Student: The target is a YdhG-like domain-containing protein.

Target sequence: MAQHFDNVDEYIASFPAEVQGTLQEIRRRCHEAVPESGEVISYGIPTITLNGKYVVYFAGWAHHISVYPVPAGDEAFEAAIAPYRAAKGTLKFPLGKPVPYELIEKTAARLAAGRRGPQPPSDTQDGGR

Starting minibinder: LKEANLSEDQKEELREVYERYKNNYELLLKVAFAYYLFMVYDDKEIDKQIEEYRKDRERILREMKPILEKKLGVKVIEN

The predicted pose of the binder on its target:
Amino acid sequence: MAQHFDNVDEYIASFPAEVQGTLQEIRRRCHEAVPESGEVISYGIPTITLNGKYVVYFAGWAHHISVYPVPAGDEAFEAAIAPYRAAKGTLKFPLGKPVPYELIEKTAARLAAGRRGPQPPSDTQDGGR
Amino acid sequence: LKEANLSEDQKEELREVYERYKNNYELLLKVAFAYYLFMVYDDKEIDKQIEEYRKDRERILREMKPILEKKLGVKVIEN
């Protein structure tokens, strides 16, 4: 049975109640770290957007949650994420342990800074201004 | 897309994607493509690959099918 989600609320609602709280907090923290950000489902998972760019993705799994991708950072940042780096573009956070939300915020902020490139030609639907 | 060795944990995640989406060919390959990028590329290269997908989604999905089949030992059915 294939399952797809039209929005982040539907995605989060598909998880057990305990996991939903963690996913909602990650969602909230990412928005705080990336002011004026939006959100969509992209590639089947929650995606934080800014100025038409995909900034950071997060996903729930059976025993962990993941954040993607992994930005470059200074020595202190690299040391802080090292326990959670599962791949070049993947941070994993076990659900049985406290989730380091402040580190996730730093990760999202660094990704947003890297996305300051040209905005896609878009959108004449900016009505009302 | 580059070839890479995946850990057993990474294969298990792709297997979960396969089982969840195997009845929706395009969505399966699209989701698998994103997770594969997150497994094998850094941030800047991921951004580049996503832009390449936007330019030629059929080619990228065509490349992802054999990668997924090889890594999981499955057959991806176009439906």

All structures and binding changes here are computed predictions, not experimental observations.

What does I to Y at position 50 of the binder do?

Tutor: Predicted affinity falls. On helix 3, I50 only grazes target Y43 and Y57, while tyrosine rests against target Y43 and P120. Elsewhere, binder E13 loses its salt bridge to target K92, which may outweigh the added packing.

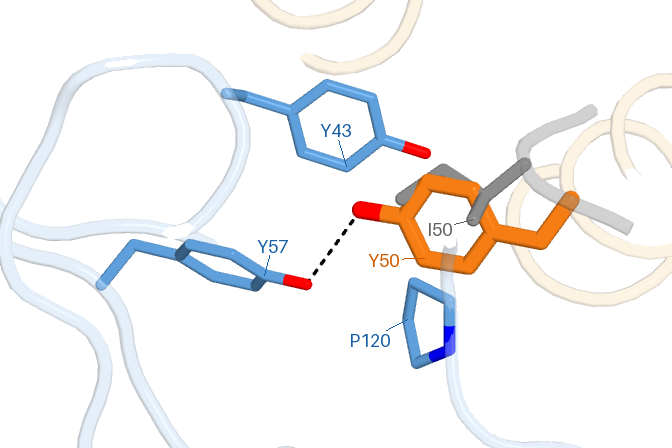
I to Y at position 50, with the old side chain gray, the new one orange, and target Y43, Y57 and P120 blue. In every panel, a dashed line is a polar contact in that particular model; the text goes by what most predictions agree on, which may be fewer bonds.

Student: What about E to Y at position 13?

Tutor: It underperforms the start in silico. E13, on helix 1, lies against target W61 and H64, hydrogen-bonds to that histidine and pairs with target K92. Tyrosine touches target H64, T90 and K92, but has no charge to sustain the salt bridge.

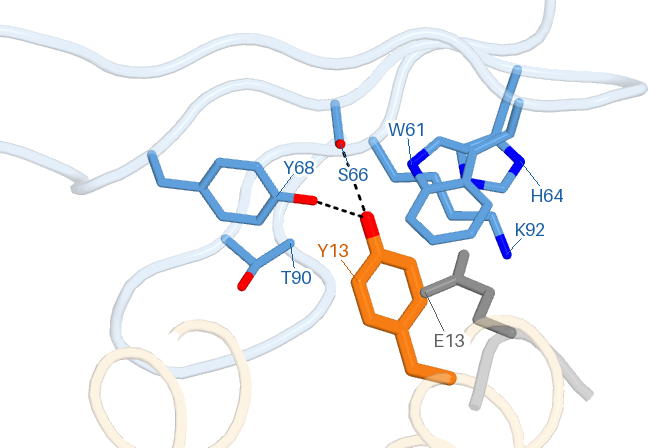
E to Y at position 13, with target W61, H64, T90 and K92.

Student: And M to Q at position 39?

Tutor: Predicted affinity rises, and this becomes the working design. The helix 2 methionine only brushes target A87, K88 and T90. Glutamine settles against A87 and hydrogen-bonds to T90, suggesting that a polar amide suits this target loop.

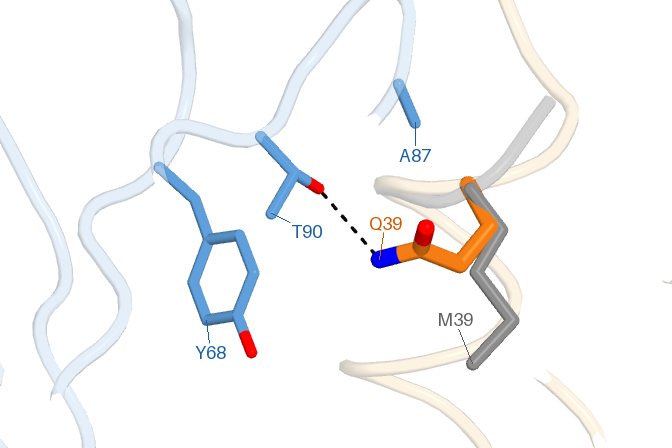
M to Q at position 39, with target Y68, A87 and T90.

Student: How does F to Y at position 38 fare?

Tutor: It is predicted to bind far worse. F38, on helix 2, nestles against target Y57 and Y68, with backbone hydrogen bonds to target G89 and T90. The tyrosine design cannot be placed reliably, so poor accommodation of the extra hydroxyl is only a guess.

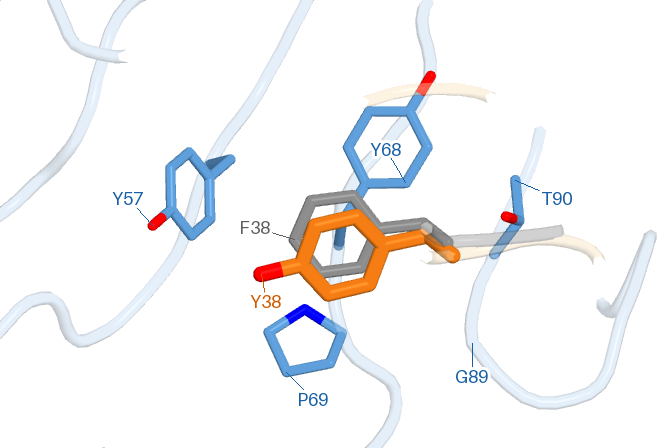
F to Y at position 38, with target Y57, Y68, G89 and T90.

Student: With Q39 in the binder, what does E to Y at position 13 do?

Tutor: It scores far below the working design in the predictions. Glutamate contacts target W61 and pairs with K92. Tyrosine reaches target W61, Y68 and T90 and hydrogen-bonds to Y68, yet these contacts apparently cannot replace the charge pair.

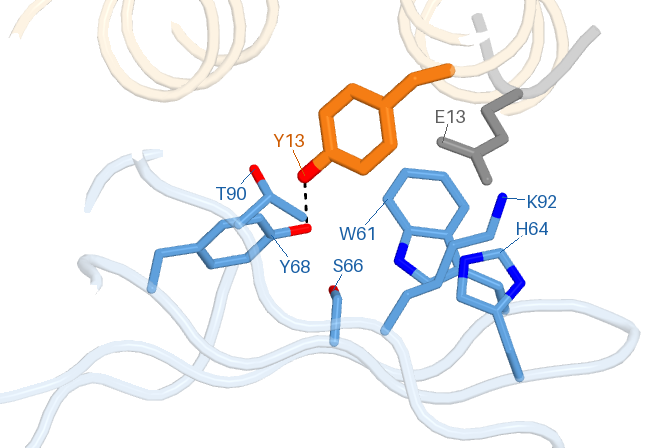
E to Y at position 13, with target W61, Y68, T90 and K92.

Student: What happens with A to Y at position 34?

Tutor: The mutation is computed to be unfavorable. Both residues meet target Y43 from helix 2, but with tyrosine the binder shifts. A small side chain probably lets this helix sit close to the target ring.

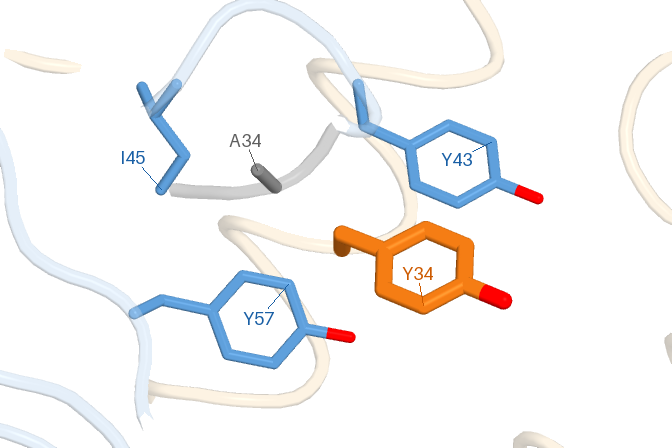
A to Y at position 34, with target Y43, I45 and Y57.

Student: And E to F at position 13?

Tutor: Predicted affinity falls sharply. Phenylalanine keeps contact with target W61 and adds Y68, but gives up the K92 salt bridge. Binder E16 and Y35 also leave target W61, although binder R20 and Y21 move against it. Again, a ring seems a poor substitute for the acid.

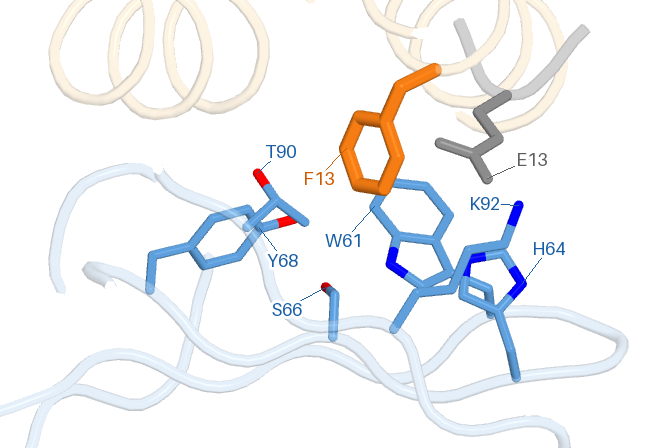
E to F at position 13, with target W61, Y68 and K92.

Student: What about E to K at position 13?

Tutor: This design is predicted to bind much worse. Lysine still touches target W61, but cannot pair with the likewise positive target K92. The binder moves and its D9 takes up that salt bridge, evidently without making good the loss.

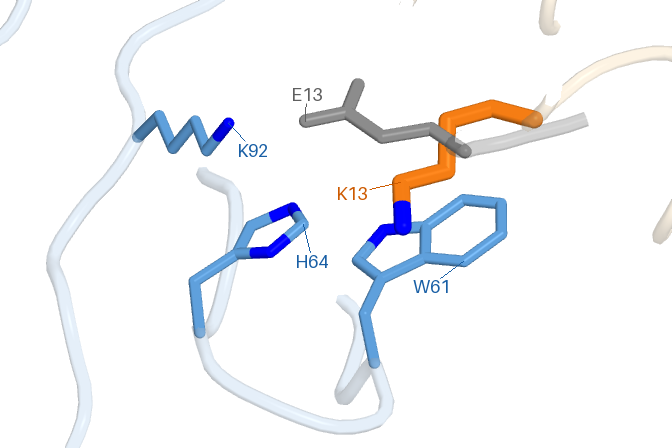
E to K at position 13, with target W61, H64 and K92.

Student: What does Y to H at position 53 do?

Tutor: Predicted affinity is about the same, and the working design keeps Y53. This helix 3 tyrosine only skims target Y43, and histidine makes no lasting contact, so there seems little to lose.

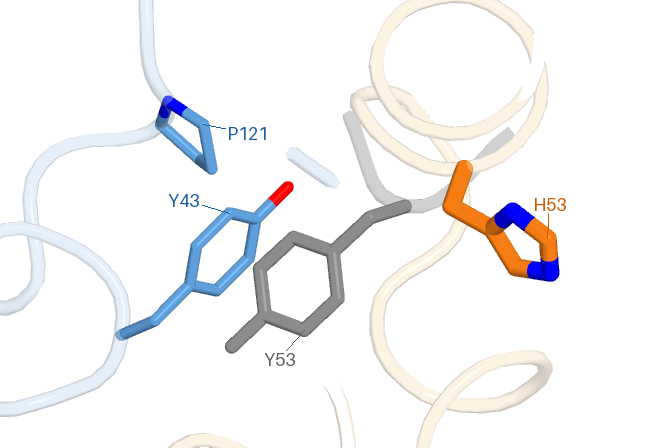
Y to H at position 53, with target Y43 and P121.

Student: And R to N at position 54?

Tutor: It comes out roughly level in silico and is not carried forward. Both side chains touch target P121 from helix 3. Asparagine adds a hydrogen bond to the backbone of target Q119, but such a bond may merely replace one with water.

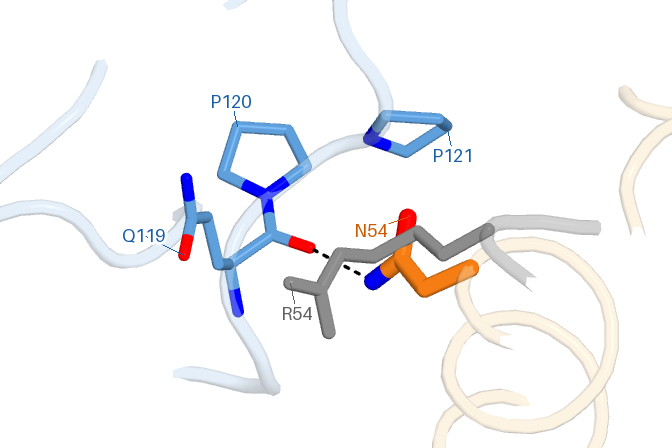
R to N at position 54, with target Q119, P120 and P121.

Student: How does F to L at position 38 fare?

Tutor: It is computed to be strongly unfavorable. Leucine still meets target Y57 and Y68, but the binder shifts and the backbone hydrogen bonds to target G89 and T90 disappear, as does binder Q39's bond to T90. Hydrophobicity alone appears insufficient here.

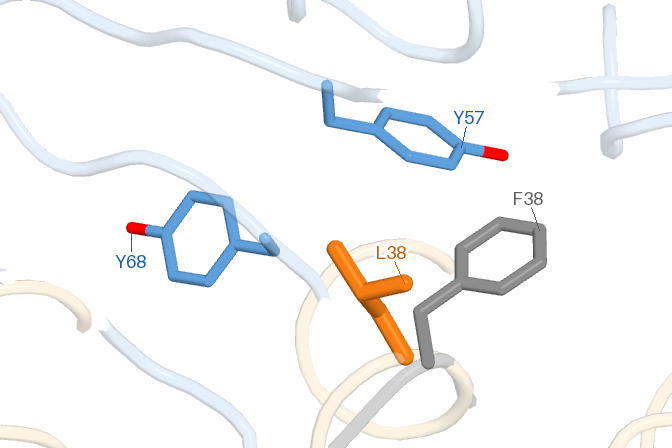
F to L at position 38, with target Y57 and Y68 and the old binder laid onto the new pose.

Student: What about E to D at position 13 together with I to F at position 50?

Tutor: The pair outperforms the working design in silico, and both are carried forward. Aspartate preserves the contact with target W61 and the salt bridge to K92. In this background I50 leans on target Y54, whereas F50 spans target Y43, Y54 and Y57. That broader aromatic packing is a plausible cause, but neither mutation is tested alone.

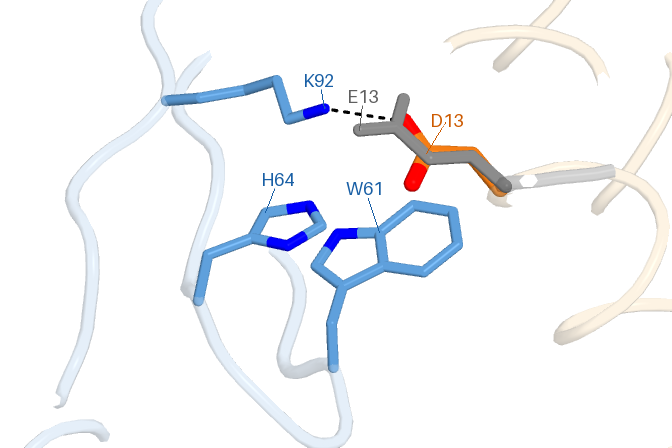
E to D at position 13, with target W61, H64 and K92.

Student: What happens with V to Y at position 31?

Tutor: Predicted affinity falls. Valine on helix 2 sits against target G44. Tyrosine also reaches target Y43, but the binder repositions: its E16 loses target A62, and its R20 loses target S14 and F15. The added bulk may pull helix 1 out of place.

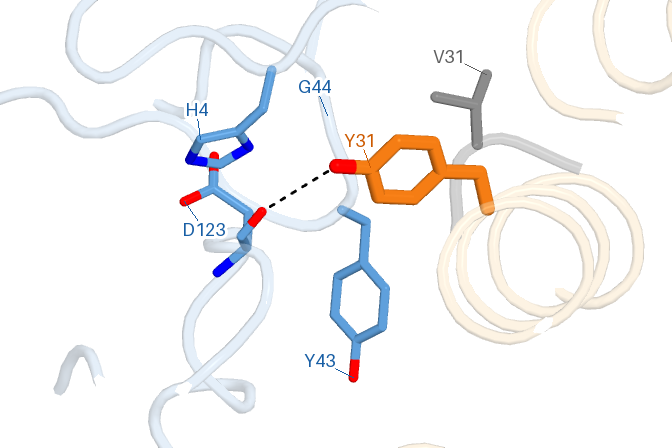
V to Y at position 31, with target H4, Y43 and G44.

Student: And N to F at position 24 with R to K at position 57?

Tutor: That design is predicted to bind far worse. N24, in a binder loop, touches target Q3 and hydrogen-bonds to its backbone. R57, on helix 4, lies against target R129 despite their like charges. The new design has no dependable placement, so contacts cannot show which mutation is responsible.

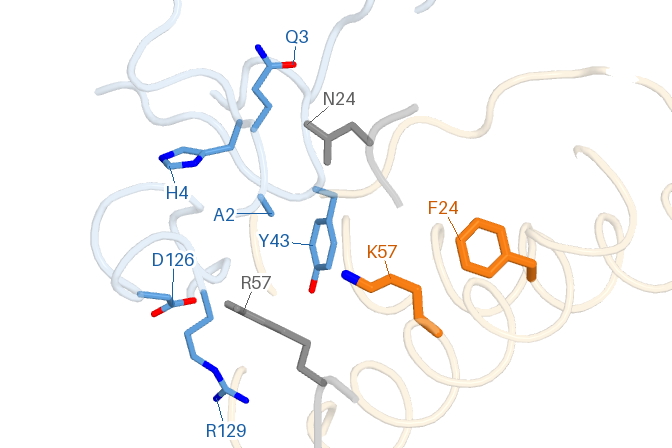
N to F at position 24 and R to K at position 57, laid onto the earlier design's pose, with target Q3 and R129.

Student: What does I to F at position 46 do?

Tutor: It underperforms in silico. The helix 3 isoleucine hardly reaches target Y54, while phenylalanine presses against target Y57. Elsewhere, binder Q39 gains a backbone hydrogen bond with target K88, while binder R20 loses its bond to target S14. These mixed changes offer no clear explanation.

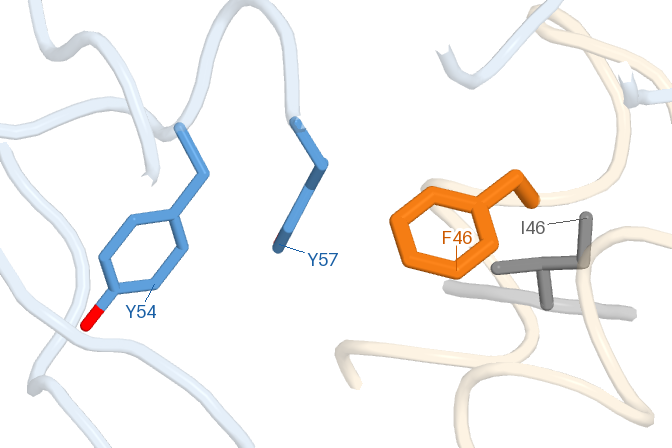
I to F at position 46, with target Y54 and Y57.

Student: How about F to W at position 38?

Tutor: Predicted affinity falls steeply. Tryptophan retains the contacts with target Y57, Y68 and P69 and the backbone hydrogen bonds, and adds target I45. However, the binder shifts, separating its E16 from target A62 and its V17 from target W61. The larger ring seems to fit at the expense of helix 1.

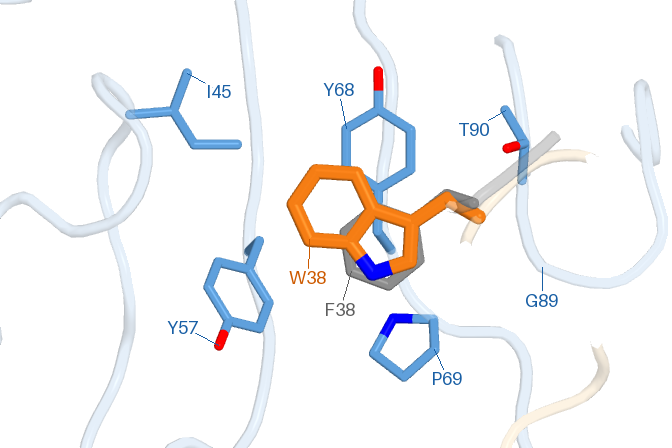
F to W at position 38, with target I45, Y57, Y68 and P69.

Student: And D to I at position 43?

Tutor: It is predicted to bind better and becomes the working design. On helix 3, aspartate forms a salt bridge with target R116, whereas isoleucine rests on target P69. A nonpolar contact may be worth more here than a charge pair competing with water, though helix 1 contacts also rearrange.

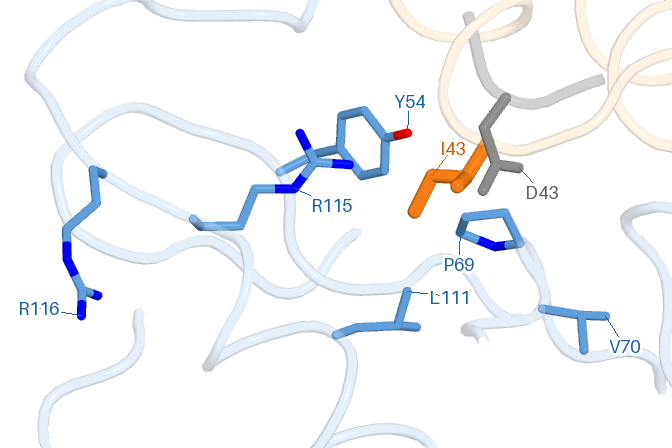
D to I at position 43, with target P69, R115 and R116.

Student: What about F to I at position 38?

Tutor: The mutation is computed to be highly unfavorable. Like leucine, isoleucine stays against target Y57 and Y68 but loses the backbone hydrogen bonds to target G89 and T90 as the binder moves. Together, the replacements suggest that this site needs phenylalanine's particular size and flat, nonpolar ring.

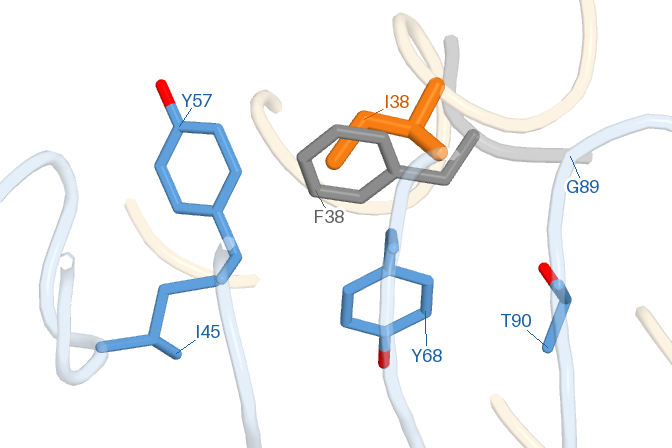
F to I at position 38, with target Y57, Y68, G89 and T90.

Student: Which design is best overall?

Tutor: The one carrying D13, Q39, I43 and F50. It is predicted to bind far better than the start, with a confidently modelled interface.

Its sequence: LKEANLSEDQKEDLREVYERYKNNYELLLKVAFAYYLFQVYDIKEIDKQFEEYRKDRERILREMKPILEKKLGVKVIEN

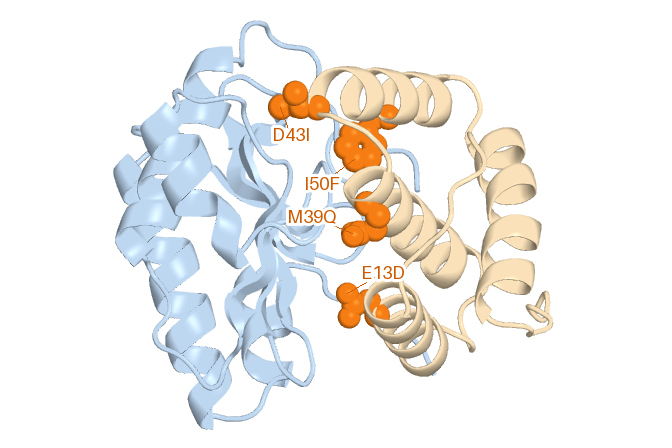
The whole final complex, with the target pale blue, the binder pale orange, and side chains that differ from the start as orange spheres.

Student: So what does this target want from a binder?

Tutor: The predictions favor phenylalanine at binder position 38, seated against target Y57 and Y68 with backbone hydrogen bonds to G89 and T90. They also favor an acid at position 13, beside target W61 and paired with K92. Around these anchors, they prefer glutamine at 39 to bond with target T90 and nonpolar isoleucine at 43 against target P69. Phenylalanine at 50 fits among target Y43, Y54 and Y57, though its predicted benefit is seen only alongside binder D13.

They argue against aromatic or positive residues at 13 and against every replacement tried at 38. Tyrosine at 31, 34 or 50 and phenylalanine at 46 are also disfavored, while the mutations at 53 and 54 matter little. Added contact seems worthwhile only when the anchors and their neighbors stay seated.